# Reading a minibinder interface on an HxlR-family regulator, mutation by mutation

The feature that stands out on this site is an arginine on a strand of the target, which the starting binder touches with three different kinds of side chain: a leucine, an aspartate and a tyrosine. More arginines lie nearby, along with a few hydrophobic and aromatic residues.

The target is a transcriptional regulator of the HxlR family from Actinomycetes. The binder is a 67-residue helical minibinder.

Target sequence: MALPSTYADRNCSLARALEVVGERWTLLIVRDAFYGVRRFGDFATQLGIPRASLTTRLKALVEEGVFERDVDGYTLTPKGIALWPTVRALMAWGDVHYSPAGVKRALRHDADGGLLDAQGRCEQCGSLVEVPETRIEPGPGFQPTVTDPDLVSQAMNQPRRLLDPIKL

Starting binder sequence: QLSLEELRDIVDNLKNPEFKALGAEIAARAAANGDDEDDIEDLEHYLYFVADDDDDDEEARRRRRRR

This is the structural model for those sequences.
Amino acid sequence: MALPSTYADRNCSLARALEVVGERWTLLIVRDAFYGVRRFGDFATQLGIPRASLTTRLKALVEEGVFERDVDGYTLTPKGIALWPTVRALMAWGDVHYSPAGVKRALRHDADGGLLDAQGRCEQCGSLVEVPETRIEPGPGFQPTVTDPDLVSQAMNQPRRLLDPIKL
Amino acid sequence: QLSLEELRDIVDNLKNPEFKALGAEIAARAAANGDDEDDIEDLEHYLYFVADDDDDDEEARRRRRRR
Repeated sequence: MALPSTYADRNCSLARALEVVGERWTLLIVRDAFYGVRRFGDFATQLGIPRASLTTRLKALVEEGVFERDVDGYTLTPKGIALWPTVRALMAWGDVHYSPAGVKRALRHDADGGLLDAQGRCEQCGSLVEVPETRIEPGPGFQPTVTDPDLVSQAMNQPRRLLDPIKL
Repeated sequence: QLSLEELRDIVDNLKNPEFKALGAEIAARAAANGDDEDDIEDLEHYLYFVADDDDDDEEARRRRRRR
């Protein structure tokens, strides 16, 4: 059931945020941008989202100031980067309830390899680690689903700093 | 599916100079990569993306779309 498009949004910040990110594909698009996906075709392939739907959602995200478009594709703005704690929290919730073998993606302080807690604090040095200094990598719960992954999937199977673009 | 030559013609007819310049950059990348199908798809997507906003009077167009 969809929220009313205009009236409920005026009285509830969560409802207003869901107007931007409440469609199922939207946070997955944002997640993949944190992983380094930039190009339209790469988003479509990684998500299996219909291309028309992806276009509509990317246009809405640019109009909301979450993404900007340049020659290399779609890049998160500071407003978009501010969504990282939201994406992280949903991933953590999903890991607890649906990944019995452990986290799908481990988050580490890139400089020292320390595991990050739920707030992004490094267990090794105690510092609160910013998004560009965060390394993401497959965790013990990660199960590759293809035997011959494409180049984007190969990049996502390796440790990567968040926001570093996947170059194809 | 449009060819890179056809898409460049559309880029050349854009009114907004920023949209035209970015479209030309994307087209040049596609050509440099041997008319790569992913780059051509990206250009076609970009042109669809900007089509409704390509006007010399951009503020008036945005207000009309919002009504």

That arginine is the target's R69. The binder's L22 and Y46 lie against it, and D42 forms a salt bridge with it. The binder's other acids pair up in the same way: D39 with the target's R39, and E41 with R51. On binder helix 2, E25 and I26 rest on the target's V71, while R29 reaches D72. On binder helix 3, H45, Y48 and F49 cover a patch that includes the target's F40, T55, K59, V62 and Y74.

The structures here are computer models, and whether each change helped or hurt is also a computed prediction that no experiment has checked. Every design is the incumbent plus the mutations in its heading. It replaces the incumbent only if its predicted binding is stronger.

## H45→S/F49→D

Predicted binding was much weaker, so the incumbent stayed. Both positions are on binder helix 3. H45 sat against the target's F40, T55 and Y74 and hydrogen-bonded to Y74, while F49 covered K59, V62 and Y74. The new contacts could not be modelled with confidence. A likely reason is that a small polar side chain and a charged one cannot replace two rings on a partly hydrophobic patch, though the two effects can't be separated.

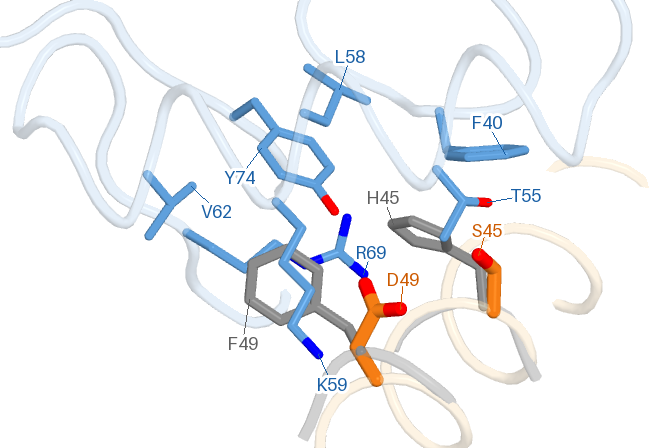
Close-up of H45→S and F49→D, with the old side chains in gray, the new ones in orange and the target's residues, including F40, T55, K59, V62 and Y74, in blue. Here and below, any dashes link polar atoms that lie close in one sampled model; the description keeps to bonds found in a majority of the models.

## E25→I/D39→Q

This pair was predicted to be harmful, and the incumbent was kept. E25, on binder helix 2, lay against the target's V71. D39, at the other end of the interface on helix 3, held a salt bridge with the target's R39. Q is close to D in character but has no charge, so losing that salt bridge may explain the drop. I should be compatible with V71, but the model gave no trustworthy placement for either new residue.

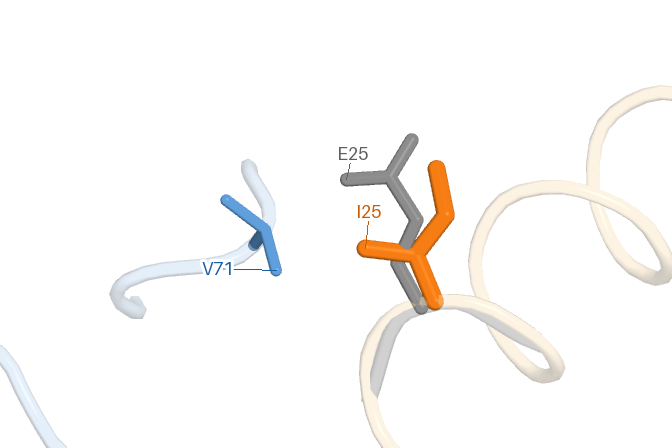
Close-up of E25→I beside the target's V71.

## R29→M/E41→K

Predicted binding fell by a large margin, leaving the incumbent in place. The binder's R29 formed a salt bridge with the target's D72 and a hydrogen bond to the backbone of V71, despite having the like-charged R39 close by. E41 formed a salt bridge with the target's R51. M carries no charge to offer D72, and K puts a positive charge where R51 had a negative partner. Lost charge pairing is the probable cause, with the share of each mutation unknown.

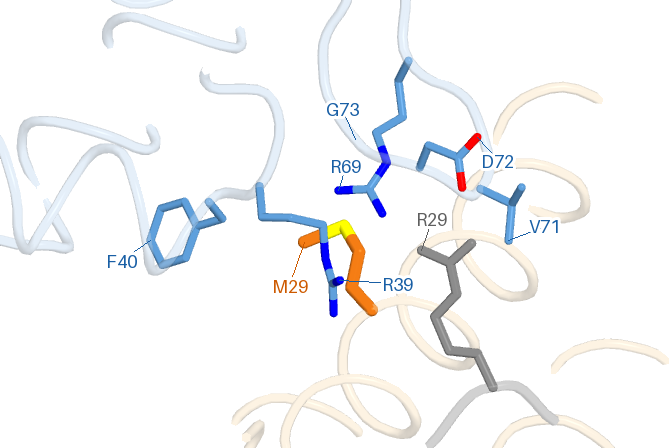
Close-up of R29→M, laid onto the earlier design's pose, with the target's R39, V71 and D72 among the residues drawn.

## F49→E/E59→A

The outcome was weaker predicted binding, and the design was dropped. E59 is on binder helix 4 and had no lasting contact with the target, so F49 is the more natural suspect, though not a proven one. Its ring had covered the target's K59, V62 and Y74. E could in principle attract K59, but it also brings a charge up to V62 and Y74, which may cost more than it returns. The variant's own contacts were too uncertain to settle this.

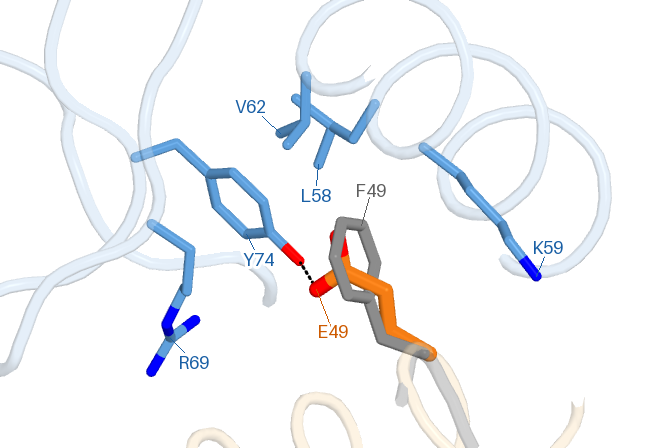
Close-up of F49→E with the target's K59, V62 and Y74 among the residues drawn.

## Q1→V/H45→D

Together these were predicted to be harmful, and the incumbent stood. Q1 is in the loop at the binder's start and made no stable contact with the target. H45, in the middle of helix 3, touched F40, T55 and Y74 and hydrogen-bonded to Y74. D is smaller and negatively charged, which probably suits a surface containing F40 poorly. The model could not place the new side chain reliably.

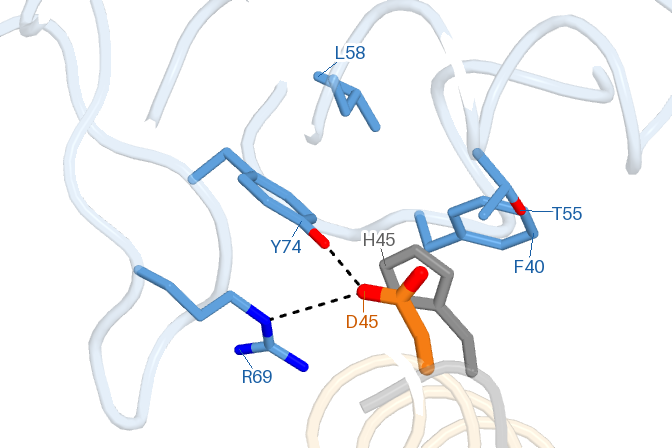
Close-up of H45→D, made together with Q1→V, near the target's F40, T55 and Y74.

## L22→F/D39→N

Here predicted binding was much weaker, and nothing was carried forward. L22, on binder helix 2, lay across the target's R69, D70 and V71, while D39 paired with R39. N is nearly the same size as D but uncharged, so the salt bridge to R39 would be lost, a plausible part of the damage. F is bulkier than L and may also fit less well, but this pair cannot tell the two apart.

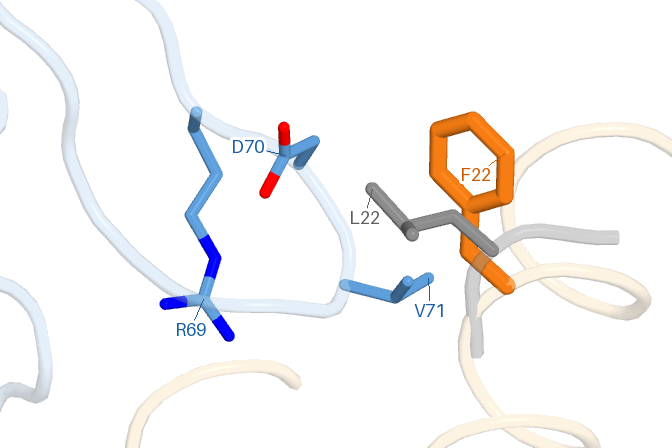
Close-up of L22→F over the target's R69, D70 and V71.

## N13→S/E25→K

Predicted binding dropped sharply, and the incumbent was unchanged. N13, on binder helix 1, had no steady contact with the target, and E25 rested on V71. K reverses the charge at position 25, yet the target has acids on either side of V71, so a positive charge is not an obvious mismatch. The contacts do not explain the size of this loss.

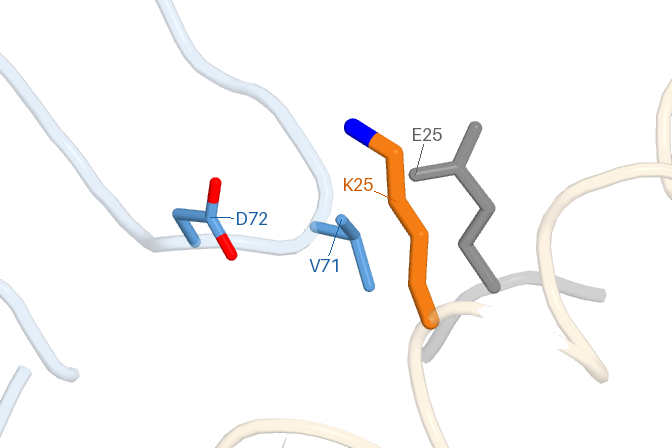
Close-up of E25→K with the target's V71 and D72.

## N13→M/H45→D

This design was also predicted to be much weaker and was discarded. N13 again had no regular target contact to lose. H45 did: the target's F40, T55 and Y74, including the hydrogen bond to Y74. As before, a charged side chain facing F40 is a reasonable suspect. The drop was larger than when the same D came with Q1→V, but the different partner mutation prevents a clean comparison.

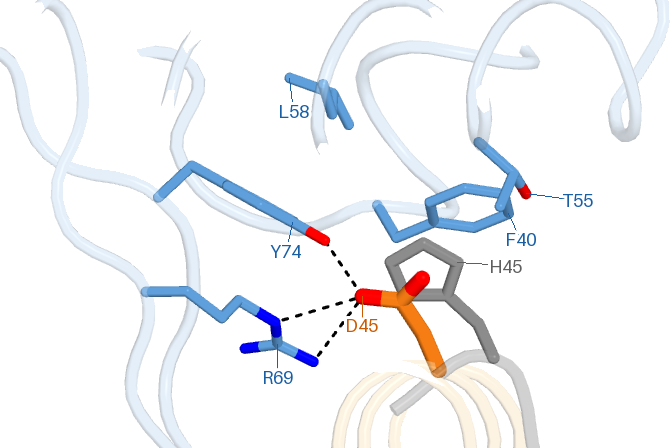
Close-up of H45→D, made together with N13→M, near the target's F40, T55 and Y74.

## E41→F/Y46→F

The prediction was weaker binding, so the incumbent remained. Both residues are on binder helix 3. E41 held the salt bridge with the target's R51, and Y46 lay on R69. F at 41 has no charge for R51, which is the simplest explanation. Y46→F keeps the ring and loses only the hydroxyl, so it looks the milder change, but no confident model of the new contacts exists to confirm that.

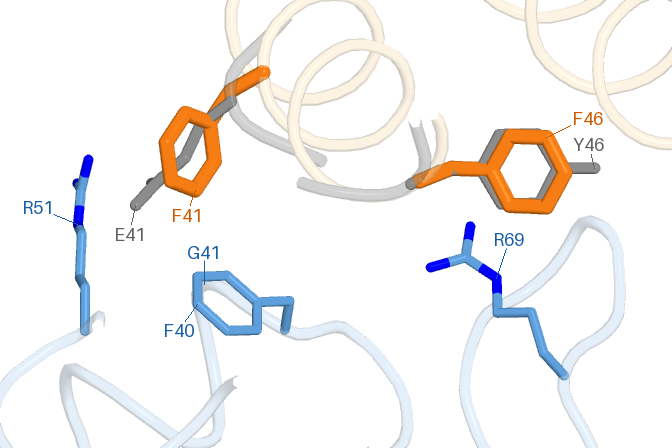
Close-up of E41→F and Y46→F with the target's F40, G41, R51 and R69.

## Y46→L/D52→E

Predicted to be harmful, this pair went no further. Y46 had its aromatic ring against the target's R69. D52, further along helix 3, made only marginal contact with K59, and E keeps its negative charge. The more likely loss is at 46, since L has no aromatic face to set against an arginine. That remains an inference, as the two mutations were not tried separately.

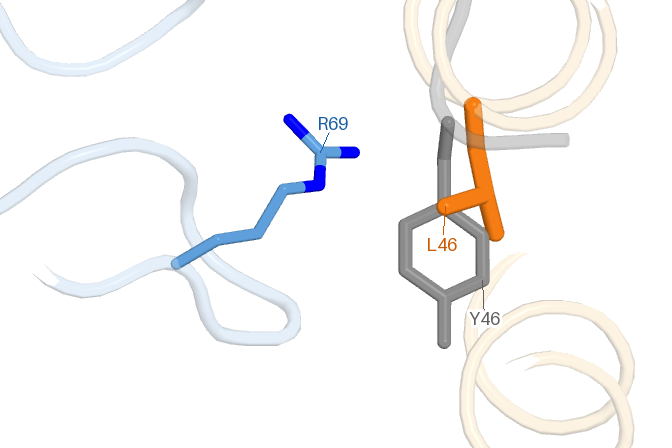
Close-up of Y46→L beside the target's R69.

## D42→I/H45→T

Predicted binding was much weaker, and the incumbent held. D42 formed the salt bridge with the target's R69, and its neighbor one turn along, H45, touched F40, T55 and Y74. I cannot pair with an arginine's charge, so the lost salt bridge probably accounts for part of the fall. T is smaller than H and still polar, and its own contribution is unknown.

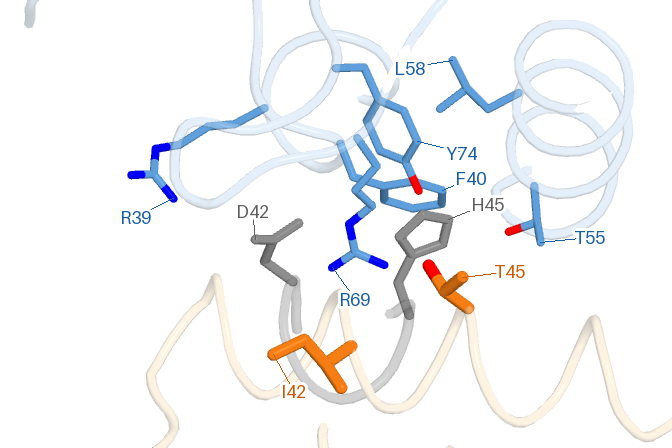
Close-up of D42→I and H45→T, with the target's R69, F40, T55 and Y74 among the residues drawn.

## D42→E/H45→V

The pair gave weaker predicted binding and was not kept. D42→E preserves the charge that met the target's R69 but lengthens the side chain, which may disturb a close salt bridge. H45→V swaps a polar ring for a compact hydrophobic side chain next to F40 and T55, and gives up any side-chain hydrogen bond to Y74. The model was not clear enough to show which change mattered.

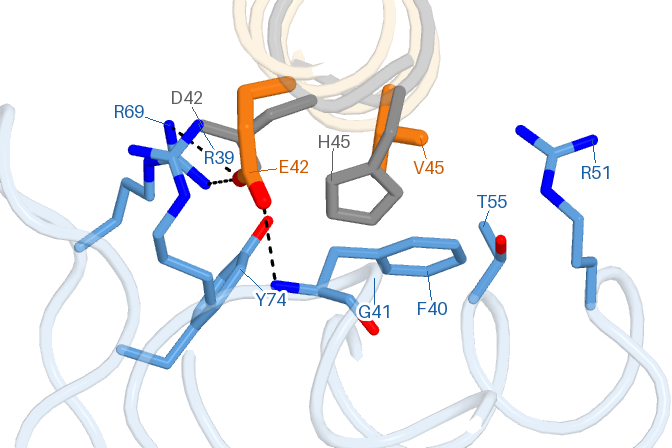
Close-up of D42→E and H45→V, with the target's R69, F40, T55 and Y74 among the residues drawn.

## E25→D/E41→P

A large predicted loss followed, and the incumbent stayed put. E25→D is a modest change, keeping the charge beside the target's V71 on a shorter side chain. E41→P is drastic: it removes the salt bridge partner of R51 and places a proline within helix 3, where prolines usually disrupt helices. That helix carries most of the interface, so P is the likelier culprit, though not an isolated one.

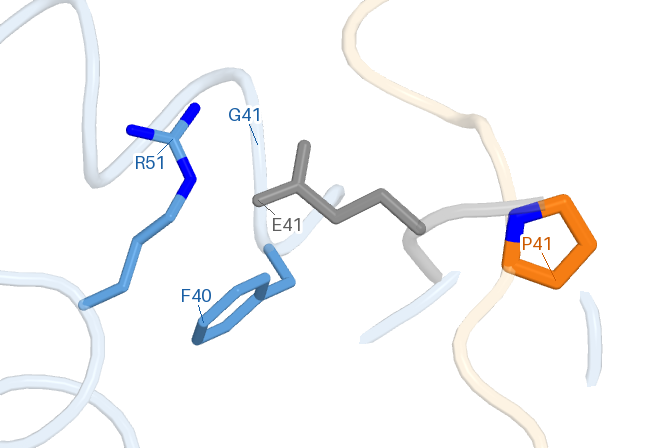
Close-up of E41→P, laid onto the earlier design's pose, with the target's F40, G41 and R51.

## L22→F/R65→K

Predicted binding was weaker, and the design was set aside. R65 is in the binder's arginine-rich tail on helix 4, with no steady target contact, and K keeps its charge. That turns attention to L22, which covered R69, D70 and V71. The larger, rigid F may not fit where the flexible L did. The loss was smaller than when F came with D39→N, which would fit a cost from losing D39 as well.

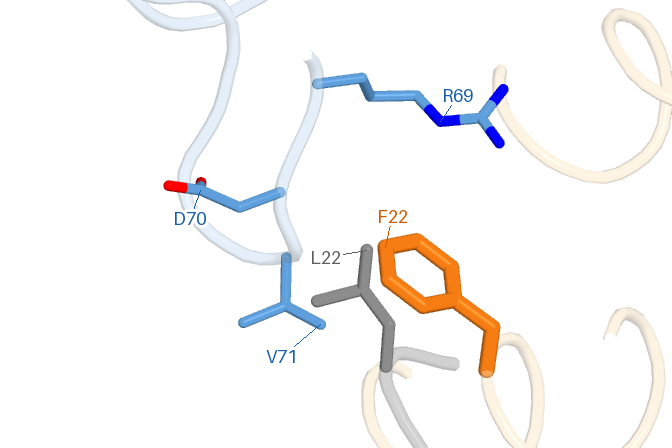
Close-up of L22→F, made together with R65→K, over the target's R69, D70 and V71.

## L22→N/H45→I

These mutations were predicted to be harmful, leaving the incumbent as it was. L22→N puts a polar side chain where a hydrophobic one had met V71 and the neighboring R69 and D70, a likely source of loss. H45→I places a bulky hydrophobic residue near the target's F40 and T55. Whether I was itself a burden or simply failed to make up for N is unresolved.

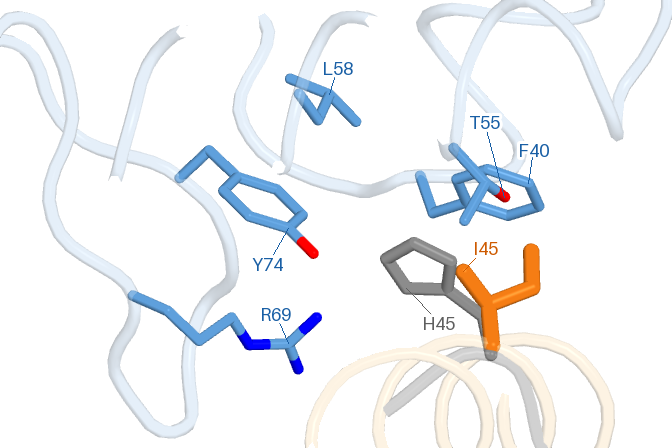
Close-up of H45→I, laid onto the earlier design's pose, with the target's F40, T55 and Y74 among the residues drawn.

## R29→I/E41→K

Predicted binding was again much weaker, and the incumbent survived. The binder's R29 had held D72 by a salt bridge and the backbone of V71 by a hydrogen bond, and I can do neither with its side chain. E41→K once more set a positive charge near the target's R51. The result matches the earlier R29→M/E41→K design, and lost charge pairing is still the best guess, but with E41→K in both, R29's share is hidden.

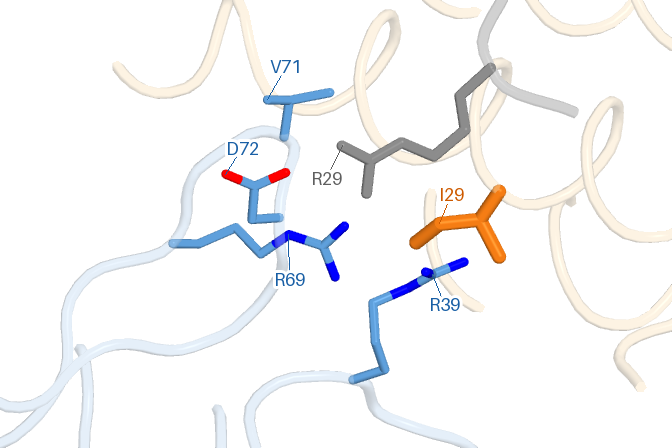
Close-up of R29→I, laid onto the earlier design's pose, with the target's R39, R69, V71 and D72.

## H45→D/A51→I

The computed outcome was weaker binding, so neither mutation was carried on. A51, on binder helix 3, had no steady contact with the target. H45 touched F40, T55 and Y74. This was D's third appearance at 45, each with a different partner, and each time predicted binding fell. A poor match between a negative charge and F40's hydrophobic ring is consistent with all three.

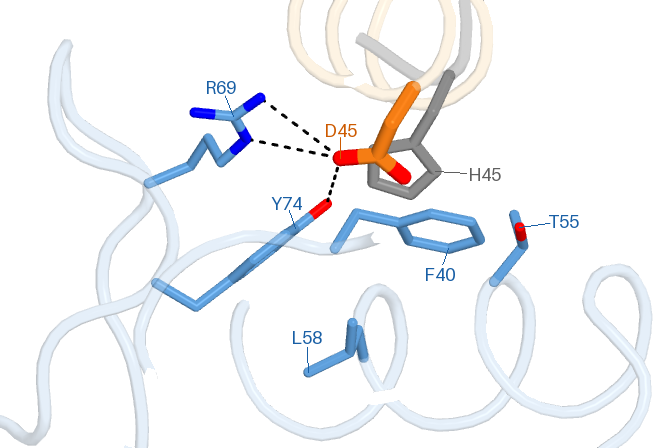
Close-up of H45→D, made together with A51→I, near the target's F40, T55 and Y74.

## H45→V/F49→Q

Predicted binding was far stronger, and this design became the new incumbent. V45 kept the contacts with the target's F40 and T55 but gave up Y74. Q49 took over the hydrogen bond to Y74, and its side chain also bonded to the backbone of T55. It lay against T55 and K59, and its own backbone hydrogen-bonded to K59. Unlike D or E, Q is polar without being charged, which may be why it worked here. V had failed alongside D42→E, so the gain belongs to the pair and not to V alone.

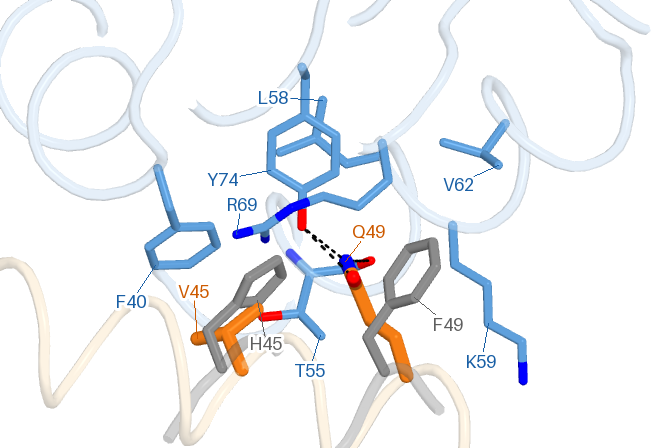
Close-up of H45→V and F49→Q, with the target's F40, T55, K59 and Y74 among the residues drawn.

## E25→R/D35→G

Predicted binding was stronger than that of the new incumbent, and both mutations were kept. R25 still rested on the target's V71, as E25 had. D35 is in a binder loop and touched nothing on the target before or after the change to G. Elsewhere, the binder's R29 gained contact with the target's R39. A positive charge near D70 and D72 might help, but K at 25 did badly alongside N13→S, so the contacts do not fully explain the gain.

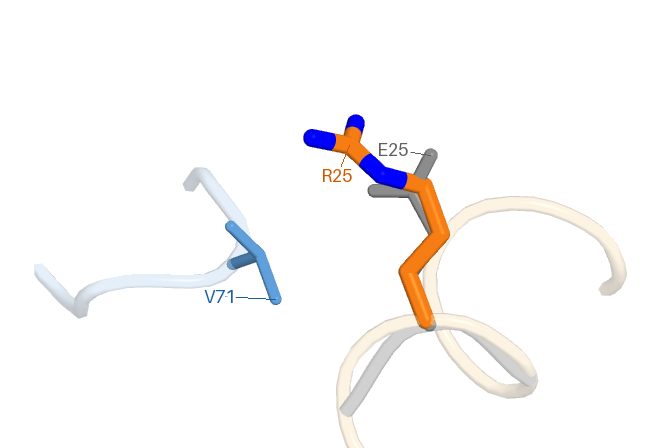
Close-up of E25→R on the target's V71.

## The best design

The best design carries E25→R, D35→G, H45→V and F49→Q, and its predicted binding is far stronger than the starting binder's.

Final binder sequence: QLSLEELRDIVDNLKNPEFKALGARIAARAAANGGDEDDIEDLEVYLYQVADDDDDDEEARRRRRRR

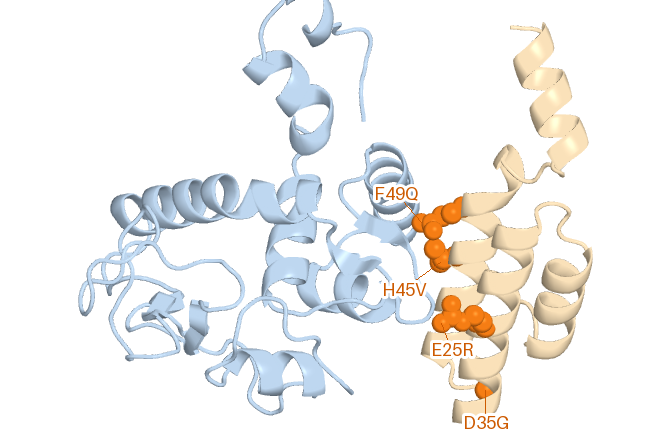
The whole final complex, with the target in pale blue, the binder in pale orange and the side chains that differ from the start as orange spheres.

## What this target wants from a binder

The predictions favor a row of acids on binder helix 3 facing the target's arginines: D39 for R39, E41 for R51 and D42 for R69. Every replacement tried at these positions weakened predicted binding, even D42→E, which kept the charge. Each came with a second mutation, so the case is consistent but not proven for any one residue.

Around the target's R69 and V71, they favor a medium-sized hydrophobic residue at 22, where L outlasted F and N, and an aromatic one at 46, where Y outlasted F and L. R29 is worth keeping for D72, though it was only tested alongside E41→K. Position 25 accepted R, but I, K and D all appeared in weaker designs, so charge alone is not a guide there.

The center of helix 3 seems to want a compact hydrophobic residue at 45, against F40 and T55, together with an uncharged polar one at 49 that can hydrogen-bond to Y74 and the backbone of T55. V and Q filled those roles as a pair, and neither has been shown to be enough alone.

The things to avoid are acids at 45 or 49, positive charge at 41 facing R51, and proline within helix 3.